# Mutational analysis of an antibody Fv designed against Doc toxin

The target is the Death on curing protein (Doc toxin) from Xanthomonadales.

Target sequence: MKIRYTRSAQQDLRDLLHYGLAHWPGTAVAFVTQLRARLESTLTQHPRAGRKGREKGTREFVLAGTRHIVVYLPPSESNPDVIVVRVLHGAQQWPEQTEEA

Starting Fv, numbered sequentially along each chain: VH: EVQLLESGGGVVQPGGSLRLSCAASGFLVSDASMNWVRQAPGRGLEWVSAIDKVLEFDYYADSVKGRFTISRDNSKNTLYLQMNSLRAEDTAVYYCAKNTWVTVNGFLTEIIEYWGQGTLVTVSS VL: DIVMTQSPLSLPVTPGEPASISCRSSQSLLYYKGVNFLDWYLQKPGQSPQLLIYLASNRASGVPDRFSGSGSGTDFTLKISRVEAEDVGVYYCMQSKKYPFTFGQGTRLEIK

A model of the two together, with the target as the first chain:
Amino acid sequence: MKIRYTRSAQQDLRDLLHYGLAHWPGTAVAFVTQLRARLESTLTQHPRAGRKGREKGTREFVLAGTRHIVVYLPPSESNPDVIVVRVLHGAQQWPEQTEEA
Amino acid sequence: EVQLLESGGGVVQPGGSLRLSCAASGFLVSDASMNWVRQAPGRGLEWVSAIDKVLEFDYYADSVKGRFTISRDNSKNTLYLQMNSLRAEDTAVYYCAKNTWVTVNGFLTEIIEYWGQGTLVTVSS
Amino acid sequence: DIVMTQSPLSLPVTPGEPASISCRSSQSLLYYKGVNFLDWYLQKPGQSPQLLIYLASNRASGVPDRFSGSGSGTDFTLKISRVEAEDVGVYYCMQSKKYPFTFGQGTRLEIK
Repeated sequence: MKIRYTRSAQQDLRDLLHYGLAHWPGTAVAFVTQLRARLESTLTQHPRAGRKGREKGTREFVLAGTRHIVVYLPPSESNPDVIVVRVLHGAQQWPEQTEEA
Repeated sequence: EVQLLESGGGVVQPGGSLRLSCAASGFLVSDASMNWVRQAPGRGLEWVSAIDKVLEFDYYADSVKGRFTISRDNSKNTLYLQMNSLRAEDTAVYYCAKNTWVTVNGFLTEIIEYWGQGTLVTVSS
Repeated sequence: DIVMTQSPLSLPVTPGEPASISCRSSQSLLYYKGVNFLDWYLQKPGQSPQLLIYLASNRASGVPDRFSGSGSGTDFTLKISRVEAEDVGVYYCMQSKKYPFTFGQGTRLEIK
């Protein structure tokens, strides 16, 4: 079982990194790196522990100690991997969010 | 001085495979985000793939996803592009490129600054 | 994907005269602190691309001050105040806001 990321999820983490680099450049890299490590650890240990997501087939959990919501597809018969679909800040709209500059 | 030297290009039949290499000097490939960019003969530039240093993601253009794999060997200080299931439309000069960190208006980010000389891949019957 | 559109695609210029190249993106490239994820490259005949302008308006090291970049959001311009023979080549804009990174089609600058 591997943790894979959609293009949207990768972009979400890149956007978070850029936000951190703009506001707290001294700690931004460490914060985003640790956030990724924690979400992967959670999903590796408990791939179905999240609640049913707002999009069909997804599950969601709030990453402990943060306001970030991880949206993912759990393992299935057709795909043994966990697929992270989004990594959202709690103020973002979901599922029909659009990227804004 | 940052230098990038691509190799491994050649002529291959459709469906074949090649592995491109990009030998780096003046920096450690483990410390930088890096890219592959290609240019079909007489055509413009197309970004193909990147490996991100900070987030450690691999990224691919849709045209190559599932067929190409970016990787690096830190002991040889070399970036690779493994190209499988090659098609005629993959015919191009392939460039290796290195990112540099810059600060603009207090915002720290990366730009693609250094490029190699390119290596030609020809996919032909 | 963000589509990058350059104009003109061919630009014949008399040496000593100004040149201007337009780049338009299908989505805003603007980010925090007024930064735009738009870079300009020059590919001289037979050479690899070289960075000219990064993040819309910043000249790369060694780039002459006759080159300038401007614009924000979706509309960007590269200007050459006085074209020299060494400026011949193909100019590309590229966005780096979102993967996949995408280039404009290129503008071929030639001496009349």

All structures and effects described here come from computational prediction of the complex and assessment of its interface, not from measurement.

## VH F57H and VH G106R

Combining VH F57H with VH G106R ranks far below the starting design, which is kept. VH F57 in CDR-H2 originally lies against target Y5, Q10, L13 and R36, while VH G106 in CDR-H3 only grazes target L21. The variant cannot be placed reliably. Either a more polar ring or a bulky charge replacing glycine could be responsible.

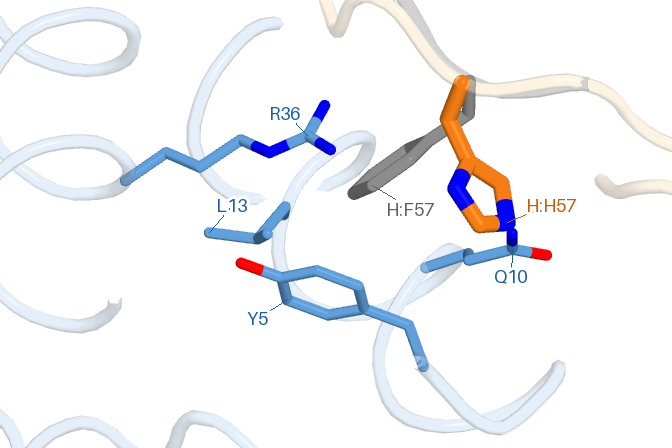
VH F57H overlaid on the earlier pose, with the old side chain gray, the new one orange, and target Y5, Q10, L13 and R36 blue. Here and below, any dashes link polar atoms that lie close in one sampled model; the discussion ignores those that don't recur across predictions.

## VL Y32S

VL Y32S leaves the ranking essentially unchanged and is not adopted. The CDR-L1 tyrosine touches target Y19, A22 and H23, whereas serine makes no consistent contact. VL Y31 also loses its hydrogen bond to the target D15 backbone. These interactions apparently contribute little net benefit.

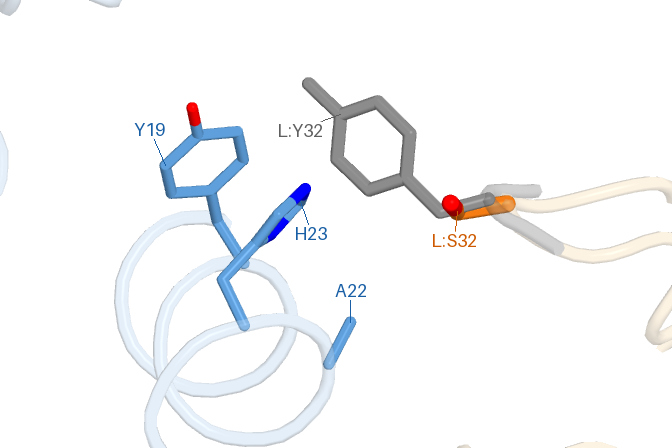
VL Y32S beside target Y19, A22 and H23.

## VH E56K and VL Y31F

With VH E56K and VL Y31F, the modelled interface improves, and both are carried forward. VH residue 56 reverses charge but remains in marginal contact with target R36. VL F31 keeps the ring against target H18 while giving up the hydroxyl's hydrogen bonds to the backbone of target D15 and Y19. The contacts neither explain the gain nor assign it to one mutation.

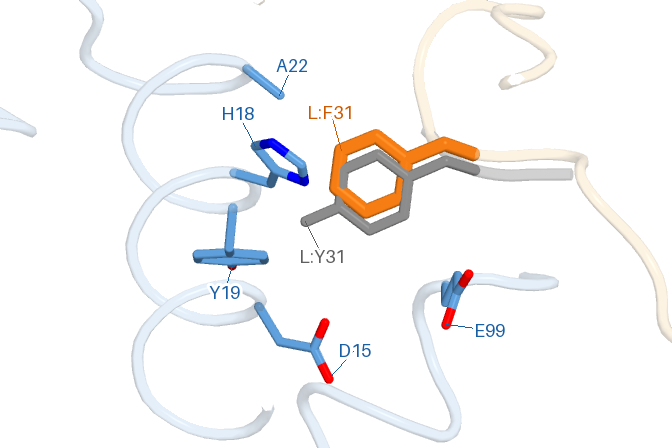
VL Y31F with target D15, H18, Y19, A22 and E99.

## VH F57V and VL Y32A

VH F57V together with VL Y32A is predicted to diminish binding greatly, so neither is kept. No reliable binding geometry emerges. Valine probably cannot span target Y5, Q10, L13 and R36 as phenylalanine does. Alanine removes a ring from target Y19 and H23, but the earlier tolerance of serine there makes VH F57V the stronger suspect.

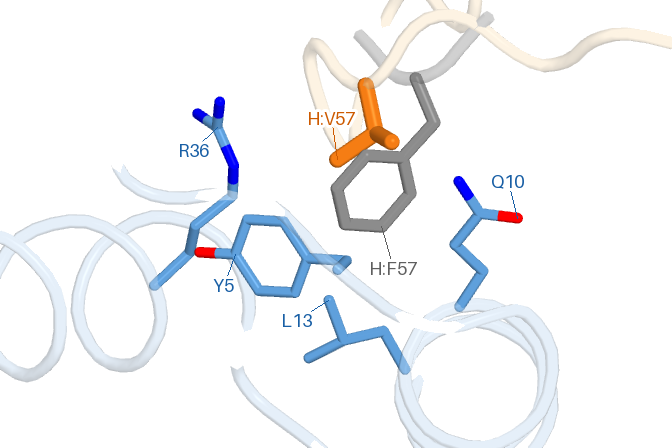
VH F57V among target Y5, Q10, L13 and R36.

## VL Y32L and VL F37K

The variant carrying VL Y32L and VL F37K ranks lower than the best design so far and is dropped. Leucine contacts target Y19 and A22 in place of Y19 and H23. VL K37, also in CDR-L1, replaces a ring against target H18 with a positive charge near target R14, suggesting repulsion. VH F107 also loses contact with target L21, and VL K33 trades its hydrogen bond to the target A22 backbone for simple packing.

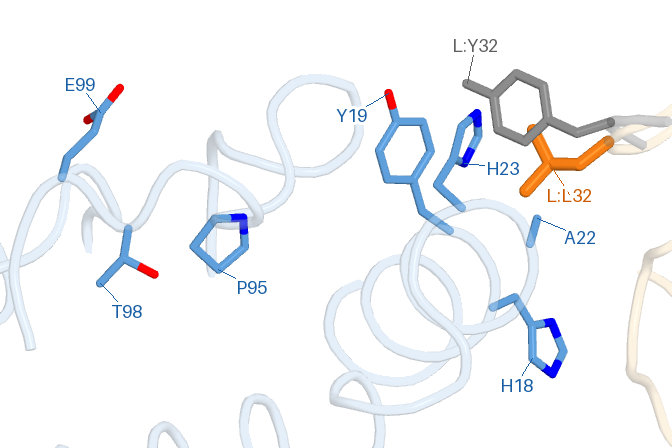
VL Y32L near target H18, Y19, A22 and H23.

## VL F31R and VL Y32S

VL F31R plus VL Y32S is predicted to boost binding, giving a new best design so far. Arginine preserves the contact with target H18 and adds a salt bridge to target D15, despite approaching the like-charged target R14. Serine only brushes the surface that tyrosine covered. Elsewhere, VH L108 gains a backbone hydrogen bond with target L21, while VL K97 and VL Y99 lose theirs to target Q11. Since VL Y32S alone was neutral earlier, the salt bridge is a plausible explanation, although arginine is not tested separately.

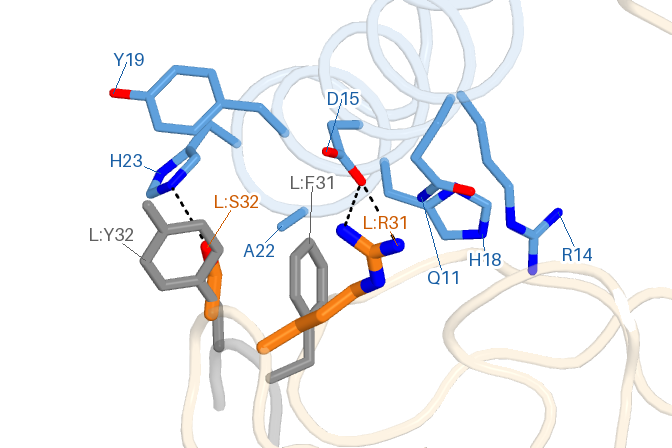
VL F31R and VL Y32S with target R14, D15, H18, Y19, A22 and H23.

## VL S32G and VL F37I

On introducing VL S32G and VL F37I, the modelled interface deteriorates sharply, and the pair is discarded. Neither new residue holds a contact with the target. Target H18 loses the VL F37 ring, its contact with VH F107 and a hydrogen bond from VH T109, though it gains one from VL R31. Disrupted packing around this histidine may explain the decline, but glycine could also loosen the loop.

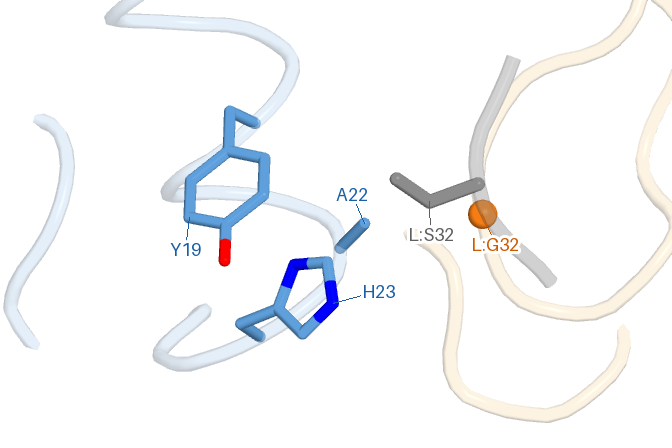
VL S32G beside target Y19, A22 and H23.

## VH F57M

VH F57M ranks lower, so phenylalanine stays. Methionine still reaches target Y5, Q10, L13 and R36, but nearby backbone hydrogen bonds shift: VH K56 and VH D58 gain bonds to target R36 and Q10, respectively, and VH Y60 loses its bond to target R7. This single mutation suggests that a flat, rigid ring fits the site better than a flexible hydrophobic chain.

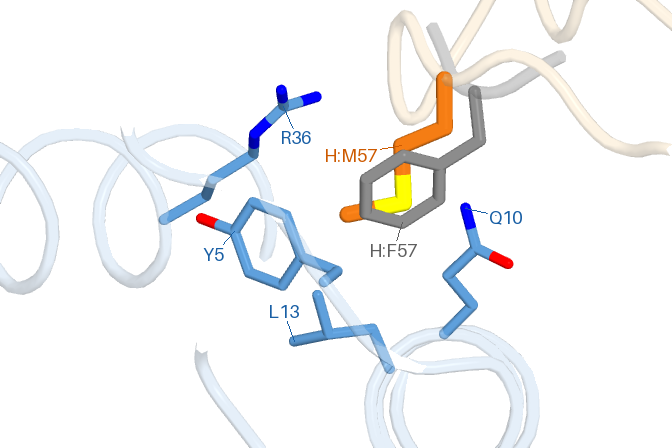
VH F57M among target Y5, Q10, L13 and R36.

## VH D58S

Predicted binding is about the same with VH D58S, which is not retained. Both aspartate and serine make only glancing contact with target Q10, so the charge at this CDR-H2 position seems to matter little.

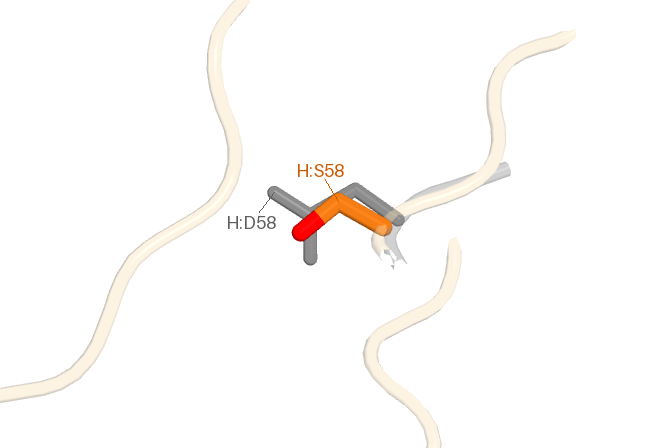
VH D58S, with no target residue near enough to be drawn.

## VL R31K and VL S32R

Together, VL R31K and VL S32R are predicted to diminish binding and are set aside. Lysine keeps the salt bridge to target D15 but hydrogen-bonds to target H18 instead of lying against it. VL R32 now rests on target Y19. Hydrogen bonds from VH T109 to target H18 and from VL K33 to the target A22 backbone disappear. Preserving the salt bridge thus appears insufficient when the surrounding contacts change.

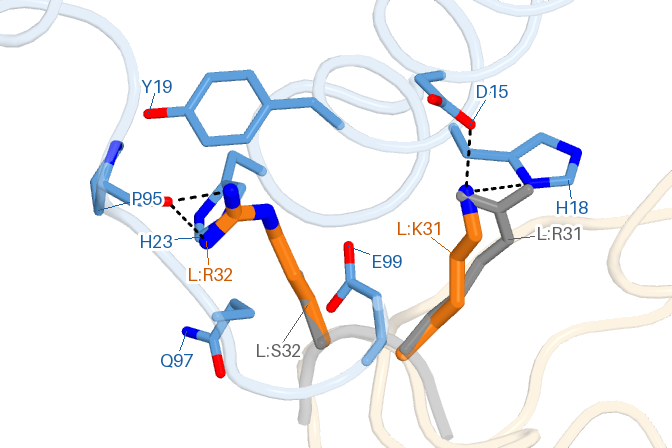
VL R31K and VL S32R near target D15, H18, Y19 and H23.

## VH L55E and VH W101R

The pair VH L55E and VH W101R ranks far lower and is rejected. In the best design so far, VH L55 nestles against target L13, R14 and L17, with a backbone hydrogen bond to target R36, and VH W101 covers target L21. The variant yields no dependable complex. Both mutations put charges at largely hydrophobic contacts, where shedding water is probably costly, but their effects cannot be separated.

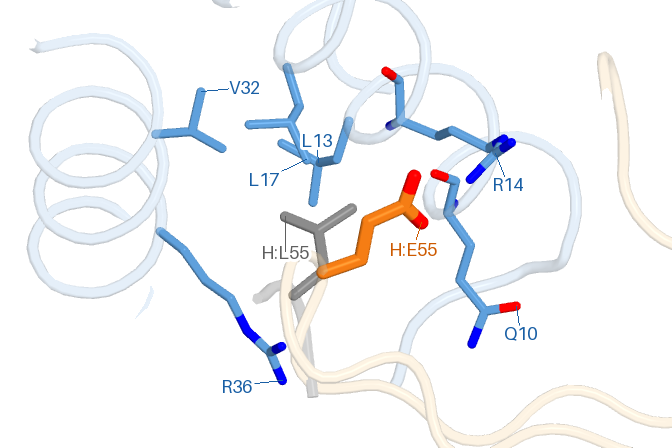
VH L55E overlaid on the earlier pose, with target Q10, L13, R14, L17, V32 and R36.

## VH F107A

VH F107A improves the modelled interface and is carried forward. The CDR-H3 phenylalanine contacts target H18, L21 and A22, whereas alanine reaches only A22. Hydrogen bonds from VH Y60 to target R7 and from VH T109 to target H18 are also lost. Relief of crowding is conceivable, but the contacts themselves do not account for the improvement.

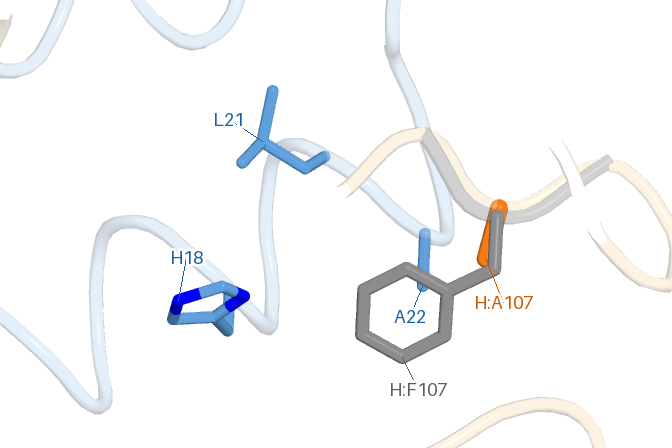
VH F107A beside target H18, L21 and A22.

## VL S32Y and VL P100D

With VL S32Y and VL P100D, the design ranks lower, and neither mutation is kept. The restored tyrosine covers target H18, Y19, A22 and H23, while VL R31 loses its packing against H18. In CDR-L3, aspartate turns proline's slight contact with target R7 into a salt bridge. Competition for the histidine or loss of proline's rigidity may outweigh the added contacts.

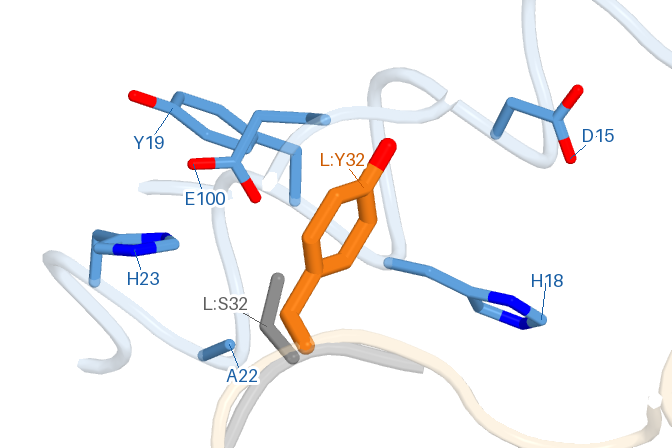
VL S32Y with target D15, H18, Y19, A22 and H23.

## VH F57S and VL F37A

VH F57S combined with VL F37A is predicted to diminish binding severely, leaving the best design so far in place. Small side chains replace the ring against target Y5, Q10, L13 and R36 and the ring against target H18. The resulting pose is too uncertain to interpret, but the outcome agrees with earlier variants at both positions.

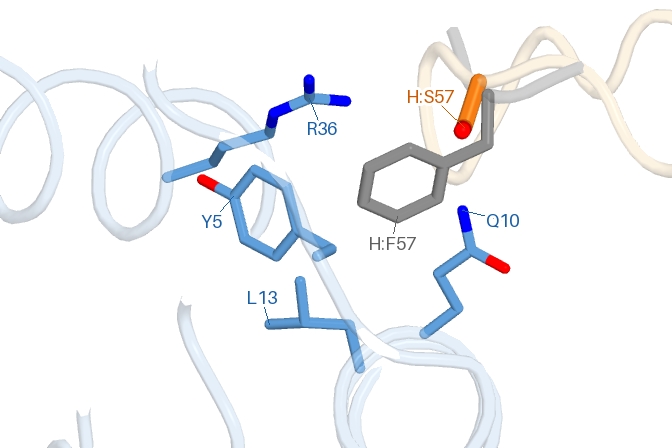
VH F57S overlaid on the earlier pose, with target Y5, Q10, L13 and R36.

## VH Y59D and VL F37Y

After VH Y59D and VL F37Y, the modelled interface deteriorates, and the pair is not adopted. VH D59 exchanges tyrosine's contact with target Q10 for a salt bridge to target R7. VL Y37 stays against target H18 and adds a hydrogen bond to it. The new polar interactions may not repay the lost packing or the cost of burying polar groups.

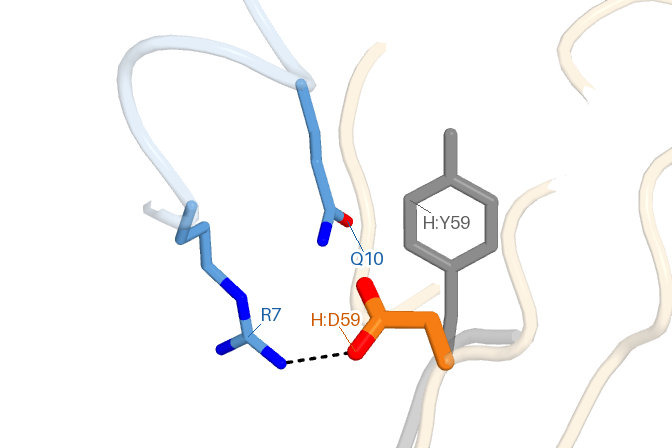
VH Y59D with target R7 and Q10.

## Final design and what the predictions favor

The best design overall carries VH E56K, VH F107A, VL Y31R and VL Y32S. It ranks far above the starting design, and its interface is predicted with confidence.

Final sequence: VH: EVQLLESGGGVVQPGGSLRLSCAASGFLVSDASMNWVRQAPGRGLEWVSAIDKVLKFDYYADSVKGRFTISRDNSKNTLYLQMNSLRAEDTAVYYCAKNTWVTVNGALTEIIEYWGQGTLVTVSS VL: DIVMTQSPLSLPVTPGEPASISCRSSQSLLRSKGVNFLDWYLQKPGQSPQLLIYLASNRASGVPDRFSGSGSGTDFTLKISRVEAEDVGVYYCMQSKKYPFTFGQGTRLEIK

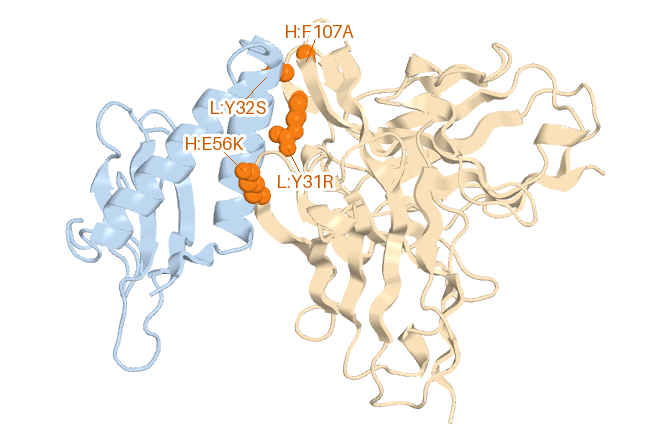
The final complex, with the target pale blue, the binder pale orange and side chains that differ from the start as orange spheres.

The predictions favor hydrophobic contacts from VH, most clearly phenylalanine at VH 57 against target Y5, Q10, L13 and R36, where even methionine falls short. Paired mutations also support keeping VH L55 against target L13 and L17, VH W101 against target L21, and VL F37 against target H18.

At VL 31, the preferred design has arginine, which both pairs with target D15 and lies against target H18. Near target A22, small side chains suffice: alanine is favored over phenylalanine at VH 107, and serine is adequate at VL 32. The CDR-L3 contacts with target R14 and the salt bridges from VH D62 and VL D1 to target R7 persist, although their importance is untested.

The predictions argue against shrinking VH F57 or VL F37 and against placing charges at the hydrophobic contacts. Extra contacts alone are a poor guide: variants adding salt bridges to target R7 rank lower, though each also carries a second mutation.